# Designing a minibinder against a CheX-like domain

The target is a chemotaxis phosphatase CheX-like domain-containing protein from Myxococcota. Its site is a mostly helical surface with adjoining loops, mixing hydrophobic and acidic side chains.

Target sequence: MRISDLPPQNVLLIAISRAADTVVGPDVRRIENAWRAERPEGCFVVRIGAEGDSFDIDLTIVTCRAVVARELEKSLGYVEDELIDDFALELANIWAGRVKYELAQMGIRCNISLPCLARNWPVAPPFHVSFEHEGTTVAVGVEWGGCFPPEETSLGDLEAATMILF

Starting binder, 80 residues: MTKEKIREALEAHKEYVEEYYGIDEPIDAGEIVLAVREVLEELDDEEEYPELVKMLDNLDKNEILMPFRMIEKAILLLIE

Predicted starting complex, target first:
């Protein structure tokens, strides 16, 4: 079976779920929808894109200021409001970089754009996955355009990947 | 002045990072920590910047990889 025969959302959610093992941690747990219709207090949205030859991908990462501050304190040992926003952008770079890596393992090449903080609370995209680790939650949504997956994609082990979708 | 010398050390390291890496590429903080500690020691000013000293000790102990821009911003905030 070729990767190009799979539904686009399956490929992307597999890549995101594999990325979560590294970005959040090997103990990360997939949870039911953490994407709320109304903005939870102290939560914000980071957006980052990826572009390939025939497609584009948009990632939307939803997390809370307290989570970012905790991760920043673990990393730097010093927390300040001005640093929290910068670290949220760095977390988006880390997420996108790892998703790029996981897509490359499936034979899909892309380049990551610059992240940005979104002003508005987004409507949840139809394809998203939520994770929990050590009492923190992260939701990652995905949209795409163009021809994805690309037609001549090399394939990794799809049997391992199908377990993540459920 | 201690602040000015710390800023000079950061700017020199920034030029090195931009030349050989990306300013957003995670780096080992060790050389930055050393450079800033040397300024504080040379000018005998460690007691004037206790939070900076604590952060430098933490970076040194934990071998943290972080983009230069974030390390620089944290240091500049602590010497305000």
């Amino acid at each position: 079976m070729r990767i190009s025969d799979l539904p686009p959302q399956n490929v992307l959610l597999i890549a995101i779920s594999r990325a979560a093992d590294t970005v959040v941690g090997p103990d990360v747990r997939r949870i039911e929808n953490a994407w709320r219709a109304e903005r939870p207090e102290g939560c914000f949205v980071v957006r980052i894109g990826a572009e390939g030859d025939s497609f584009d991908i948009d990632l939307t990462i939803v997390t809370c200021r307290a989570v970012v501050a905790r991760e920043l304190e673990k990393s730097l040992g010093y927390v300040e409001d001005e640093l929290i926003d910068d670290f949220a952008l760095e977390l988006a770079n880390i997420w996108a970089g790892r998703v790029k890596y996981e897509l490359a393992q499936m034979g899909i090449r892309c380049n990551i754009s610059l992240p940005c903080l979104a002003r508005n609370w987004p409507v949840a995209p139809p394809f998203h996955v939520s994770f929990e680790h050590e009492g923190t939650t992260v939701a990652v949504g995905v949209e795409w355009g163009g021809c994805f997956p690309p037609e001549e994609t090399s394939l990794g082990d799809l049997e391992a990947a199908t377990m993540i979708l459920f | 002045m201690t602040k000015e010398k710390i800023r000079e050390a950061l700017e020199a390291h920034k030029e090195y990072v931009e030349e050989y890496y990306g300013i957003d590429e995670p780096i080992d903080a060790g050389e930055i920590v050393l450079a800033v500690r040397e300024v504080l020691e040379e000018l005998d000013d460690e007691e004037e910047y206790p939070e900076l000293v604590k952060m430098l000790d933490n970076l040194d102990k934990n071998e943290i990889l972080m983009p230069f821009r974030m390390i620089e911003k944290a240091i500049l905030l602590l010497i305000e």

Every structure and binding outcome here is computed, not measured. Each step changes the binder and is compared with the incumbent, the best design so far.

## Helices 3 and 4 and the nearby loops

Step 1 is Asp24Tyr + Glu51Lys. Loop residue Asp24 grazes target Glu90, while Glu51 in helix 3 has no steady partner. The pair presumably leaves binding on par with the incumbent, and is not kept. Tyr24 only brushes target Leu114 and Lys51 stays unengaged, so the interface gains little.

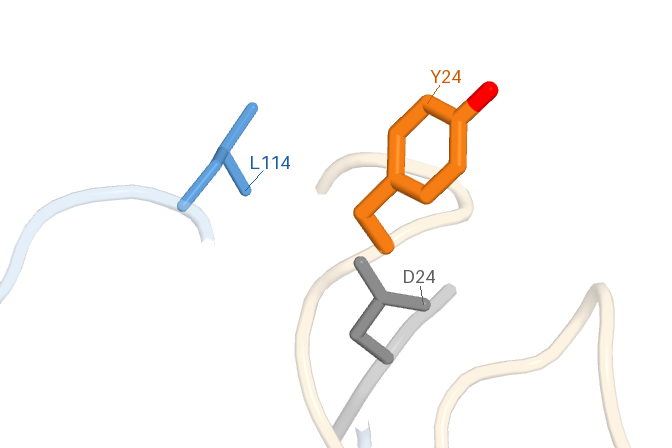
Asp24Tyr near target Leu114, with the old side chain gray, the new one orange and target residues blue. Each close-up shows one of several predicted models, with close polar atoms joined by dashes; the discussion ignores those that don't recur across predictions.

Step 2 is Met55Asp + Arg69Tyr + Ala74Val. Met55 in helix 3 rests against target Leu76 and Tyr78; in helix 4, Arg69 grazes target Asp86 and Ala74 meets target Tyr78. The variant is expected to fall short of the incumbent, and has no reliable docked model. Putting a charge against a hydrophobic patch is one plausible cost.

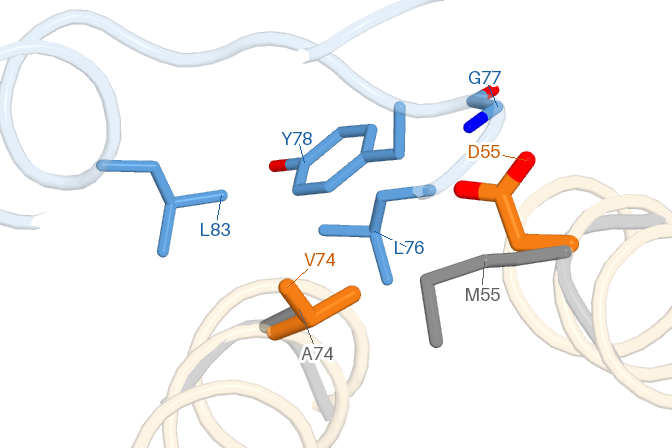
Ala74Val and Met55Asp overlaid on the earlier pose, near target Leu76, Tyr78 and Leu83.

Step 3 is Met55Val + Leu77Trp + Leu78Trp. Besides Met55, it alters two helix 4 leucines: Leu77 lies against target Glu80 and Leu83, and Leu78 against target Tyr78. Predicted affinity goes down, and placement becomes uncertain. Valine may lack methionine's reach, or the tryptophans may crowd the edge.

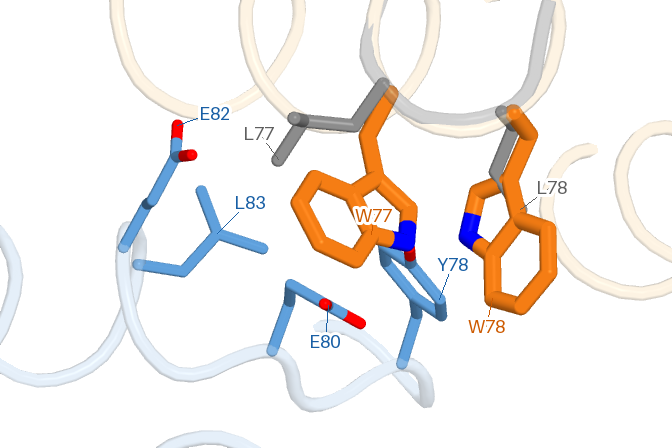
Leu77Trp and Leu78Trp overlaid on the earlier pose, near target Tyr78, Glu80 and Leu83.

Step 4, Asp24Glu + Met55Leu + Ile64Met, revisits Asp24 and Met55 and adds loop residue Ile64, which touches target Ser75. These changes presumably make the binder inferior to the incumbent. No dependable pose emerges, although all three are conservative, so side-chain shape may matter here.

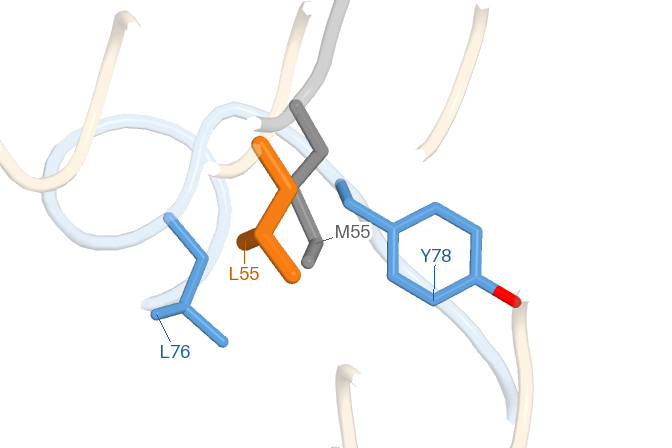
Met55Leu beside target Leu76 and Tyr78.

Step 5 is Met55Gln + Met70Phe, replacing the methionine on target Leu76 and Tyr78 and the helix 4 methionine on target Asp86 and Phe87. Binding is expected to be weaker, with the docking unresolved. Glutamine is a polar partner for a hydrophobic patch, but the two effects cannot be separated.

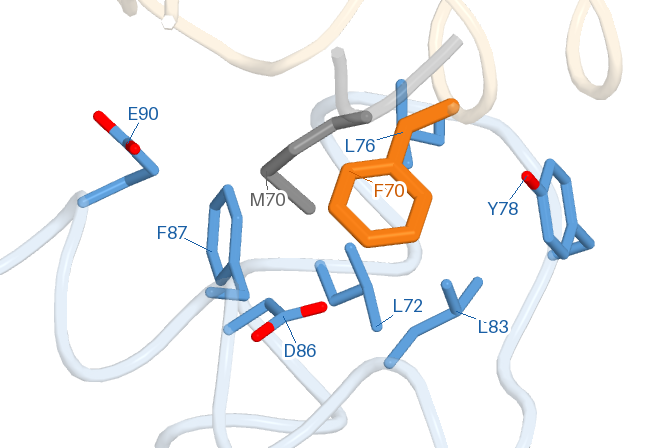
Met70Phe among target Leu72, Leu76, Leu83, Asp86, Phe87 and Glu90.

Step 6, Met55Leu + Ala74Val + Leu77Phe, alters the binder's packing against target Leu76, Tyr78, Glu80 and Leu83. Modelled affinity drops, again without a trustworthy pose. Every loss so far replaces Met55, which suggests that its flexible, unbranched chain fits particularly well. The starting design remains the incumbent.

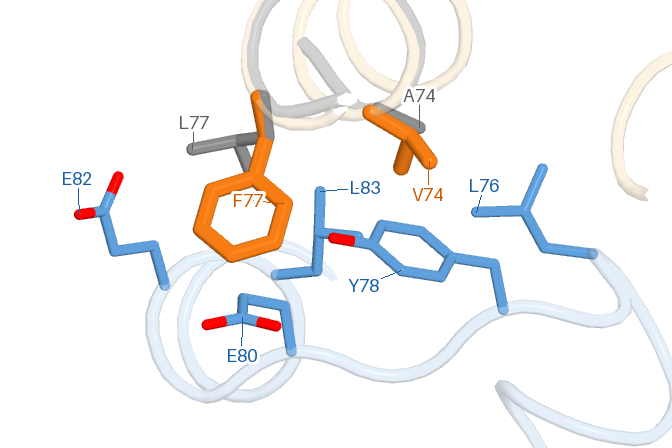
Leu77Phe and Ala74Val overlaid on the earlier pose, near target Tyr78, Glu80 and Leu83.

## Helix 4 and the target surface around Phe87 and Glu90

Step 7 is Glu51Lys + Pro67Ser + Met70Phe. Glu51 is unengaged, loop residue Pro67 leans on target Glu90, and Met70 covers target Asp86 and Phe87. The set presumably makes the binder far superior, and becomes the incumbent.

Ser67 hydrogen-bonds to target Glu90 through both its hydroxyl and its backbone, which proline, lacking an amide hydrogen, cannot do. Phe70 now also reaches target Leu72, Leu76, Leu83 and Glu90. Lys51 still has no partner, and binder Asn58 loses its hydrogen bond to the target Leu76 backbone. A polar anchor beside a better-filled pocket probably explains the gain, though neither is tested alone.

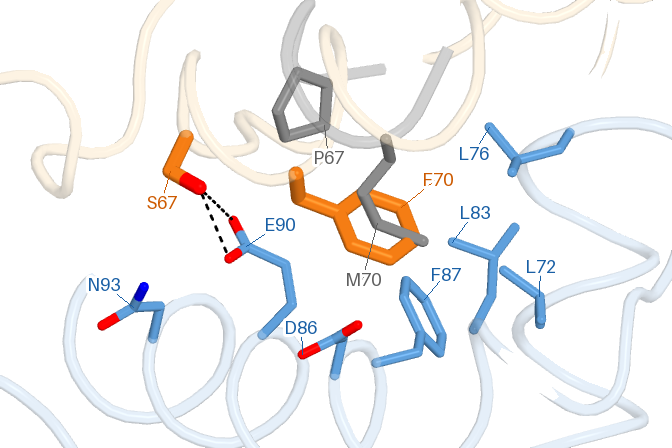
Met70Phe and Pro67Ser with target Leu72, Leu76, Leu83, Phe87 and Glu90.

Step 8 is Ser67Leu + Lys73Arg. Ser67 holds target Glu90, while Lys73 in helix 4 touches target Leu83 and forms a salt bridge with target Asp86. The variant is expected to fall far short of the incumbent, and cannot be placed reliably. Arginine keeps the charge, so the missing hydroxyl is the likelier cause.

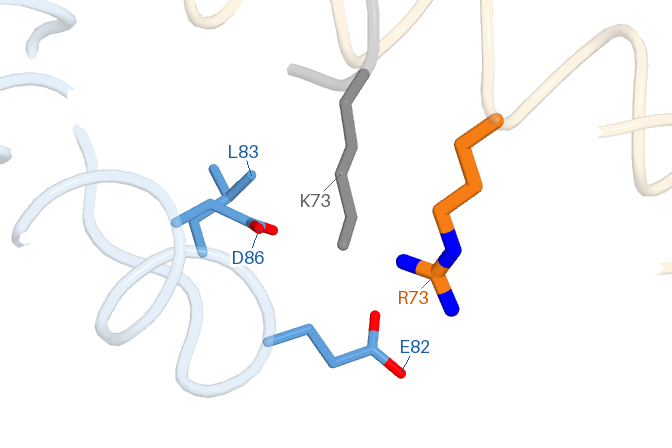
Lys73Arg overlaid on the earlier pose, near target Glu82, Leu83 and Asp86.

Step 9 is Pro26Asp + Phe70Tyr. Loop residue Pro26 rests on target Asn93, and Phe70 fills the pocket. Predicted affinity goes down. Tyr70 keeps the ring's contacts and hydrogen-bonds to the target Leu83 backbone, but Asp26 sits close to target Glu90. Charge repulsion and the cost of burying a hydroxyl could both contribute.

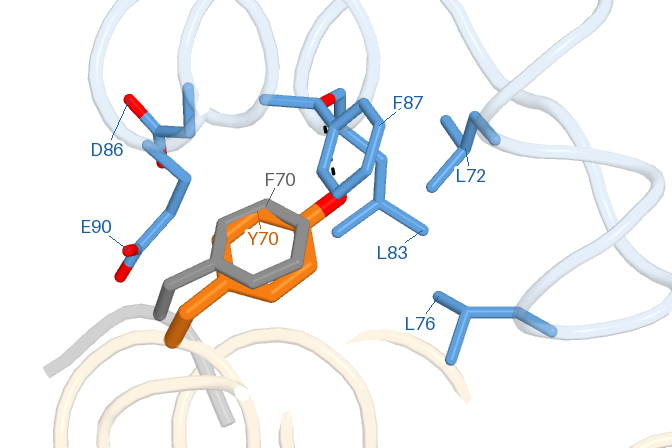
Phe70Tyr among target Leu72, Leu76, Leu83, Asp86, Phe87 and Glu90.

Step 10 is Phe70Tyr + Ala74Ser, changing the pocket ring and an alanine whose backbone hydrogen-bonds to target Tyr78. The result is presumably inferior to the incumbent in binding. Tyr70 again bonds to the target Leu83 backbone but leaves target Leu76, while Ser74 loses the Tyr78 bond and only skims those two leucines. This region seems to prefer nonpolar groups.

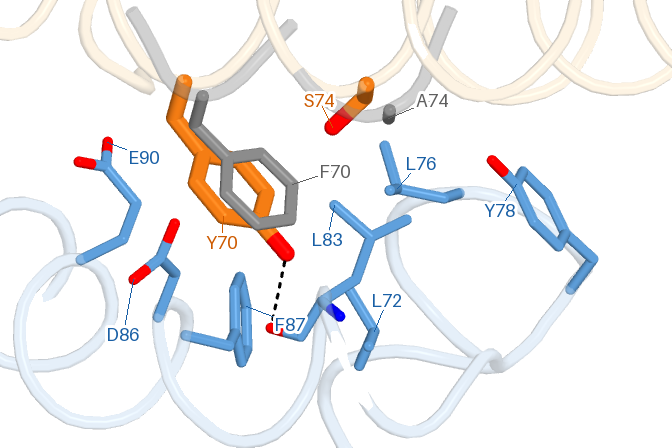
Phe70Tyr and Ala74Ser near target Leu76, Tyr78, Leu83 and Phe87.

Step 11 is Lys54Arg + Phe70Tyr + Leu78Arg. Lys54 in helix 3 touches target Gly77, Phe70 occupies the pocket, and Leu78 meets target Tyr78. The variant is expected to bind far more weakly. Arg78 gains a hydrogen bond to target Tyr78 and a salt bridge with target Glu80, but Arg54 makes only glancing contact, and Tyr70 has neither target Leu76 nor a hydrogen bond. An unsatisfied hydroxyl may hurt, though the contacts hardly explain so large a drop.

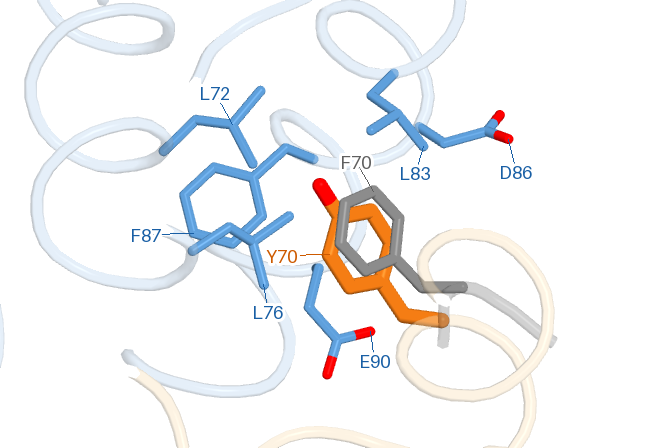
Phe70Tyr with target Leu72, Leu76, Leu83, Asp86, Phe87 and Glu90.

## The target's Tyr78 edge and the neighboring pocket

Step 12 is Met66Ile + Leu78Glu. Loop residue Met66 lies against target Glu90, and Leu78 against target Tyr78. Modelled affinity goes up, and this variant takes over as incumbent.

Ile66 keeps the same partner. Glu78 adds a hydrogen bond to target Tyr78, despite sitting near the like-charged target Glu80. Binder Lys51 and Lys54 now both touch that tyrosine, and Lys51 forms a salt bridge with target Glu80. This network plausibly offsets the repulsion and some packing lost elsewhere, although Ile66 may share the credit.

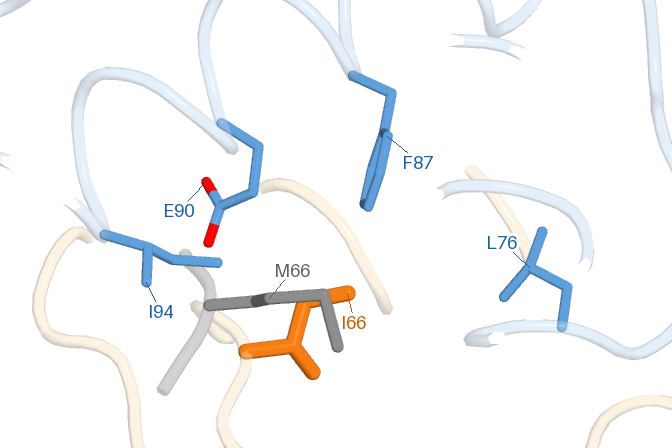
Met66Ile near target Leu76, Phe87, Glu90 and Ile94.

Step 13, Ser67Leu + Phe70Leu, replaces the serine bonded to target Glu90 and the ring against target Leu72, Leu83 and Phe87. It presumably makes binding far worse, and yields no credible pose. Leucine can neither supply the hydroxyl nor match the ring's size, and either could matter.

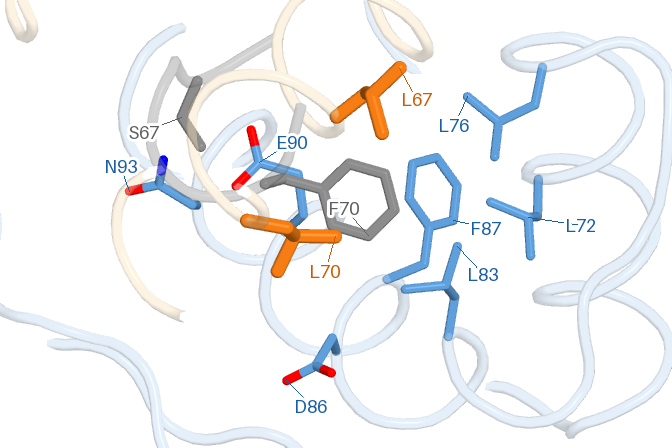
Phe70Leu and Ser67Leu overlaid on the earlier pose, near target Leu83, Phe87 and Glu90.

Step 14 is Met55Phe + Leu77Met. Met55 still contacts target Leu76 and Tyr78, while Leu77 spans target Glu80, Glu82 and Leu83. The variant is expected to trail the incumbent by a wide margin, with its placement uncertain. Both replacements are hydrophobic, which again points toward fit over general character.

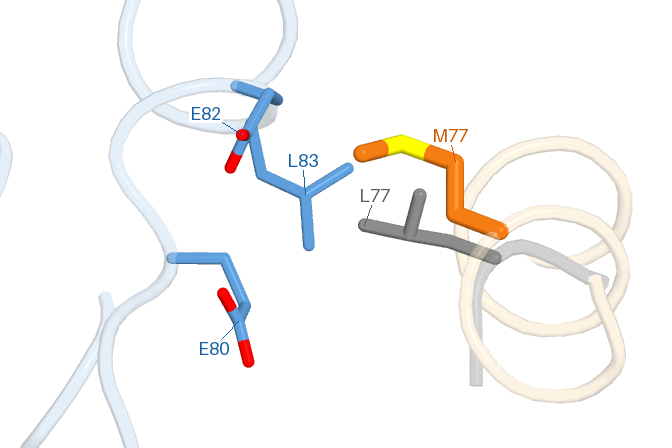
Leu77Met beside target Glu80, Glu82 and Leu83.

Step 15 is Ser67Pro + Leu77Ala + Glu78Asp, at residues contacting target Glu90, Leu83 and Tyr78, respectively. Predicted affinity falls sharply, and no convincing complex is modelled. Proline removes both hydrogen-bond donors at position 67, and the shorter side chains may not reach their partners.

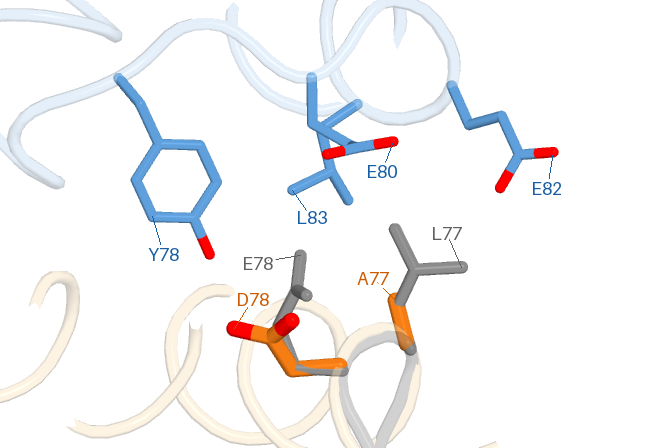
Leu77Ala and Glu78Asp overlaid on the earlier pose, near target Tyr78, Glu80 and Leu83.

Step 16 is Ala74Tyr + Glu78Val. Ala74 lightly touches target Leu76 and Leu83, and Glu78 hydrogen-bonds to target Tyr78. The pair presumably makes a far weaker binder. Tyr74 packs broadly and bonds to the target Tyr78 backbone, but Val78 offers only packing. Binder Lys51 loses its salt bridge, and binder Lys54 and Met55 leave that tyrosine. The added bulk may pry helix 3 away, or the network may depend on Glu78.

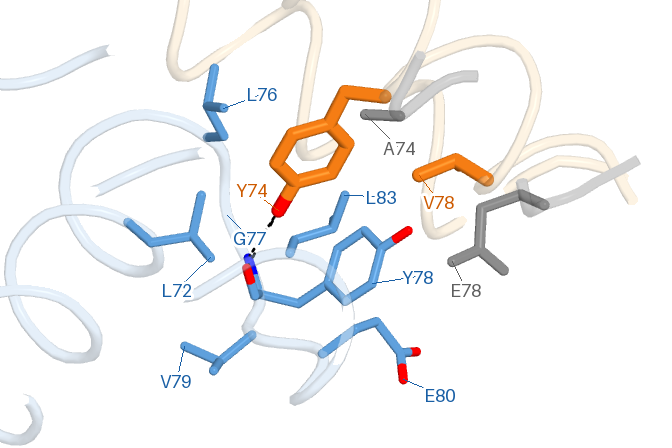
Ala74Tyr and Glu78Val near target Leu72, Leu76, Tyr78, Glu80 and Leu83.

Step 17 is Phe70Met + Ile71Asn, replacing the pocket ring and a helix 4 neighbor that grazes target Leu76. Binding is expected to fall far below the incumbent's, without a settled pose. Methionine probably fills the pocket less well, and asparagine may disturb nearby hydrophobic packing.

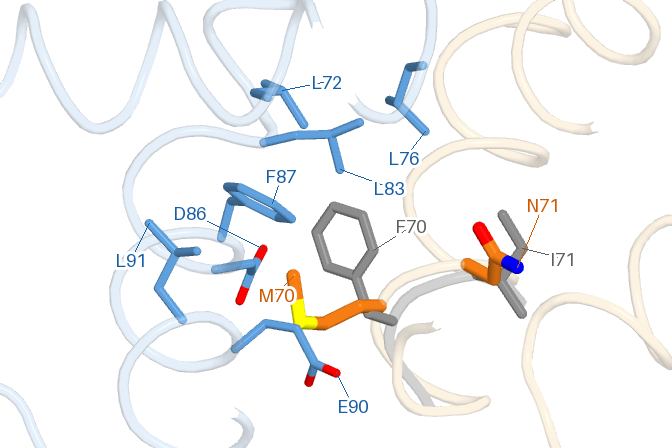
Phe70Met and Ile71Asn overlaid on the earlier pose, near target Leu76, Leu83 and Phe87.

## The whole interface

The best design comes from step 12 and carries Glu51Lys + Met66Ile + Pro67Ser + Met70Phe + Leu78Glu. It is predicted to bind far better than the start, with a confidently modelled interface.

Final sequence: MTKEKIREALEAHKEYVEEYYGIDEPIDAGEIVLAVREVLEELDDEEEYPKLVKMLDNLDKNEILISFRFIEKAILLEIE

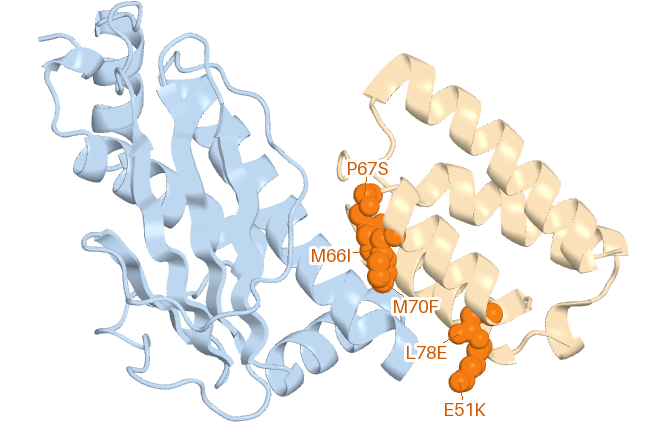
The final complex, with the target pale blue, the binder pale orange and side chains that differ from the start as orange spheres.

The predictions favor phenylalanine at binder position 70, against target Leu72, Leu83 and Phe87, and serine at 67, offering both hydroxyl and backbone to target Glu90. They also favor flexible, hydrophobic Met55 on target Leu76 and Tyr78, leucine at 77 over target Leu83, and a small alanine at 74. Around that core, binder Lys73 pairs with target Asp86, Lys51 pairs with target Glu80, and Glu78 hydrogen-bonds to target Tyr78.

They disfavor replacing Met55 or Ser67, adding a hydroxyl to Phe70 or removing its ring, enlarging Ala74, and placing an acid at binder position 26 near target Glu90. Since every step combines changes, each of these preferences is an inference. Extra contacts alone do not ensure better predicted binding.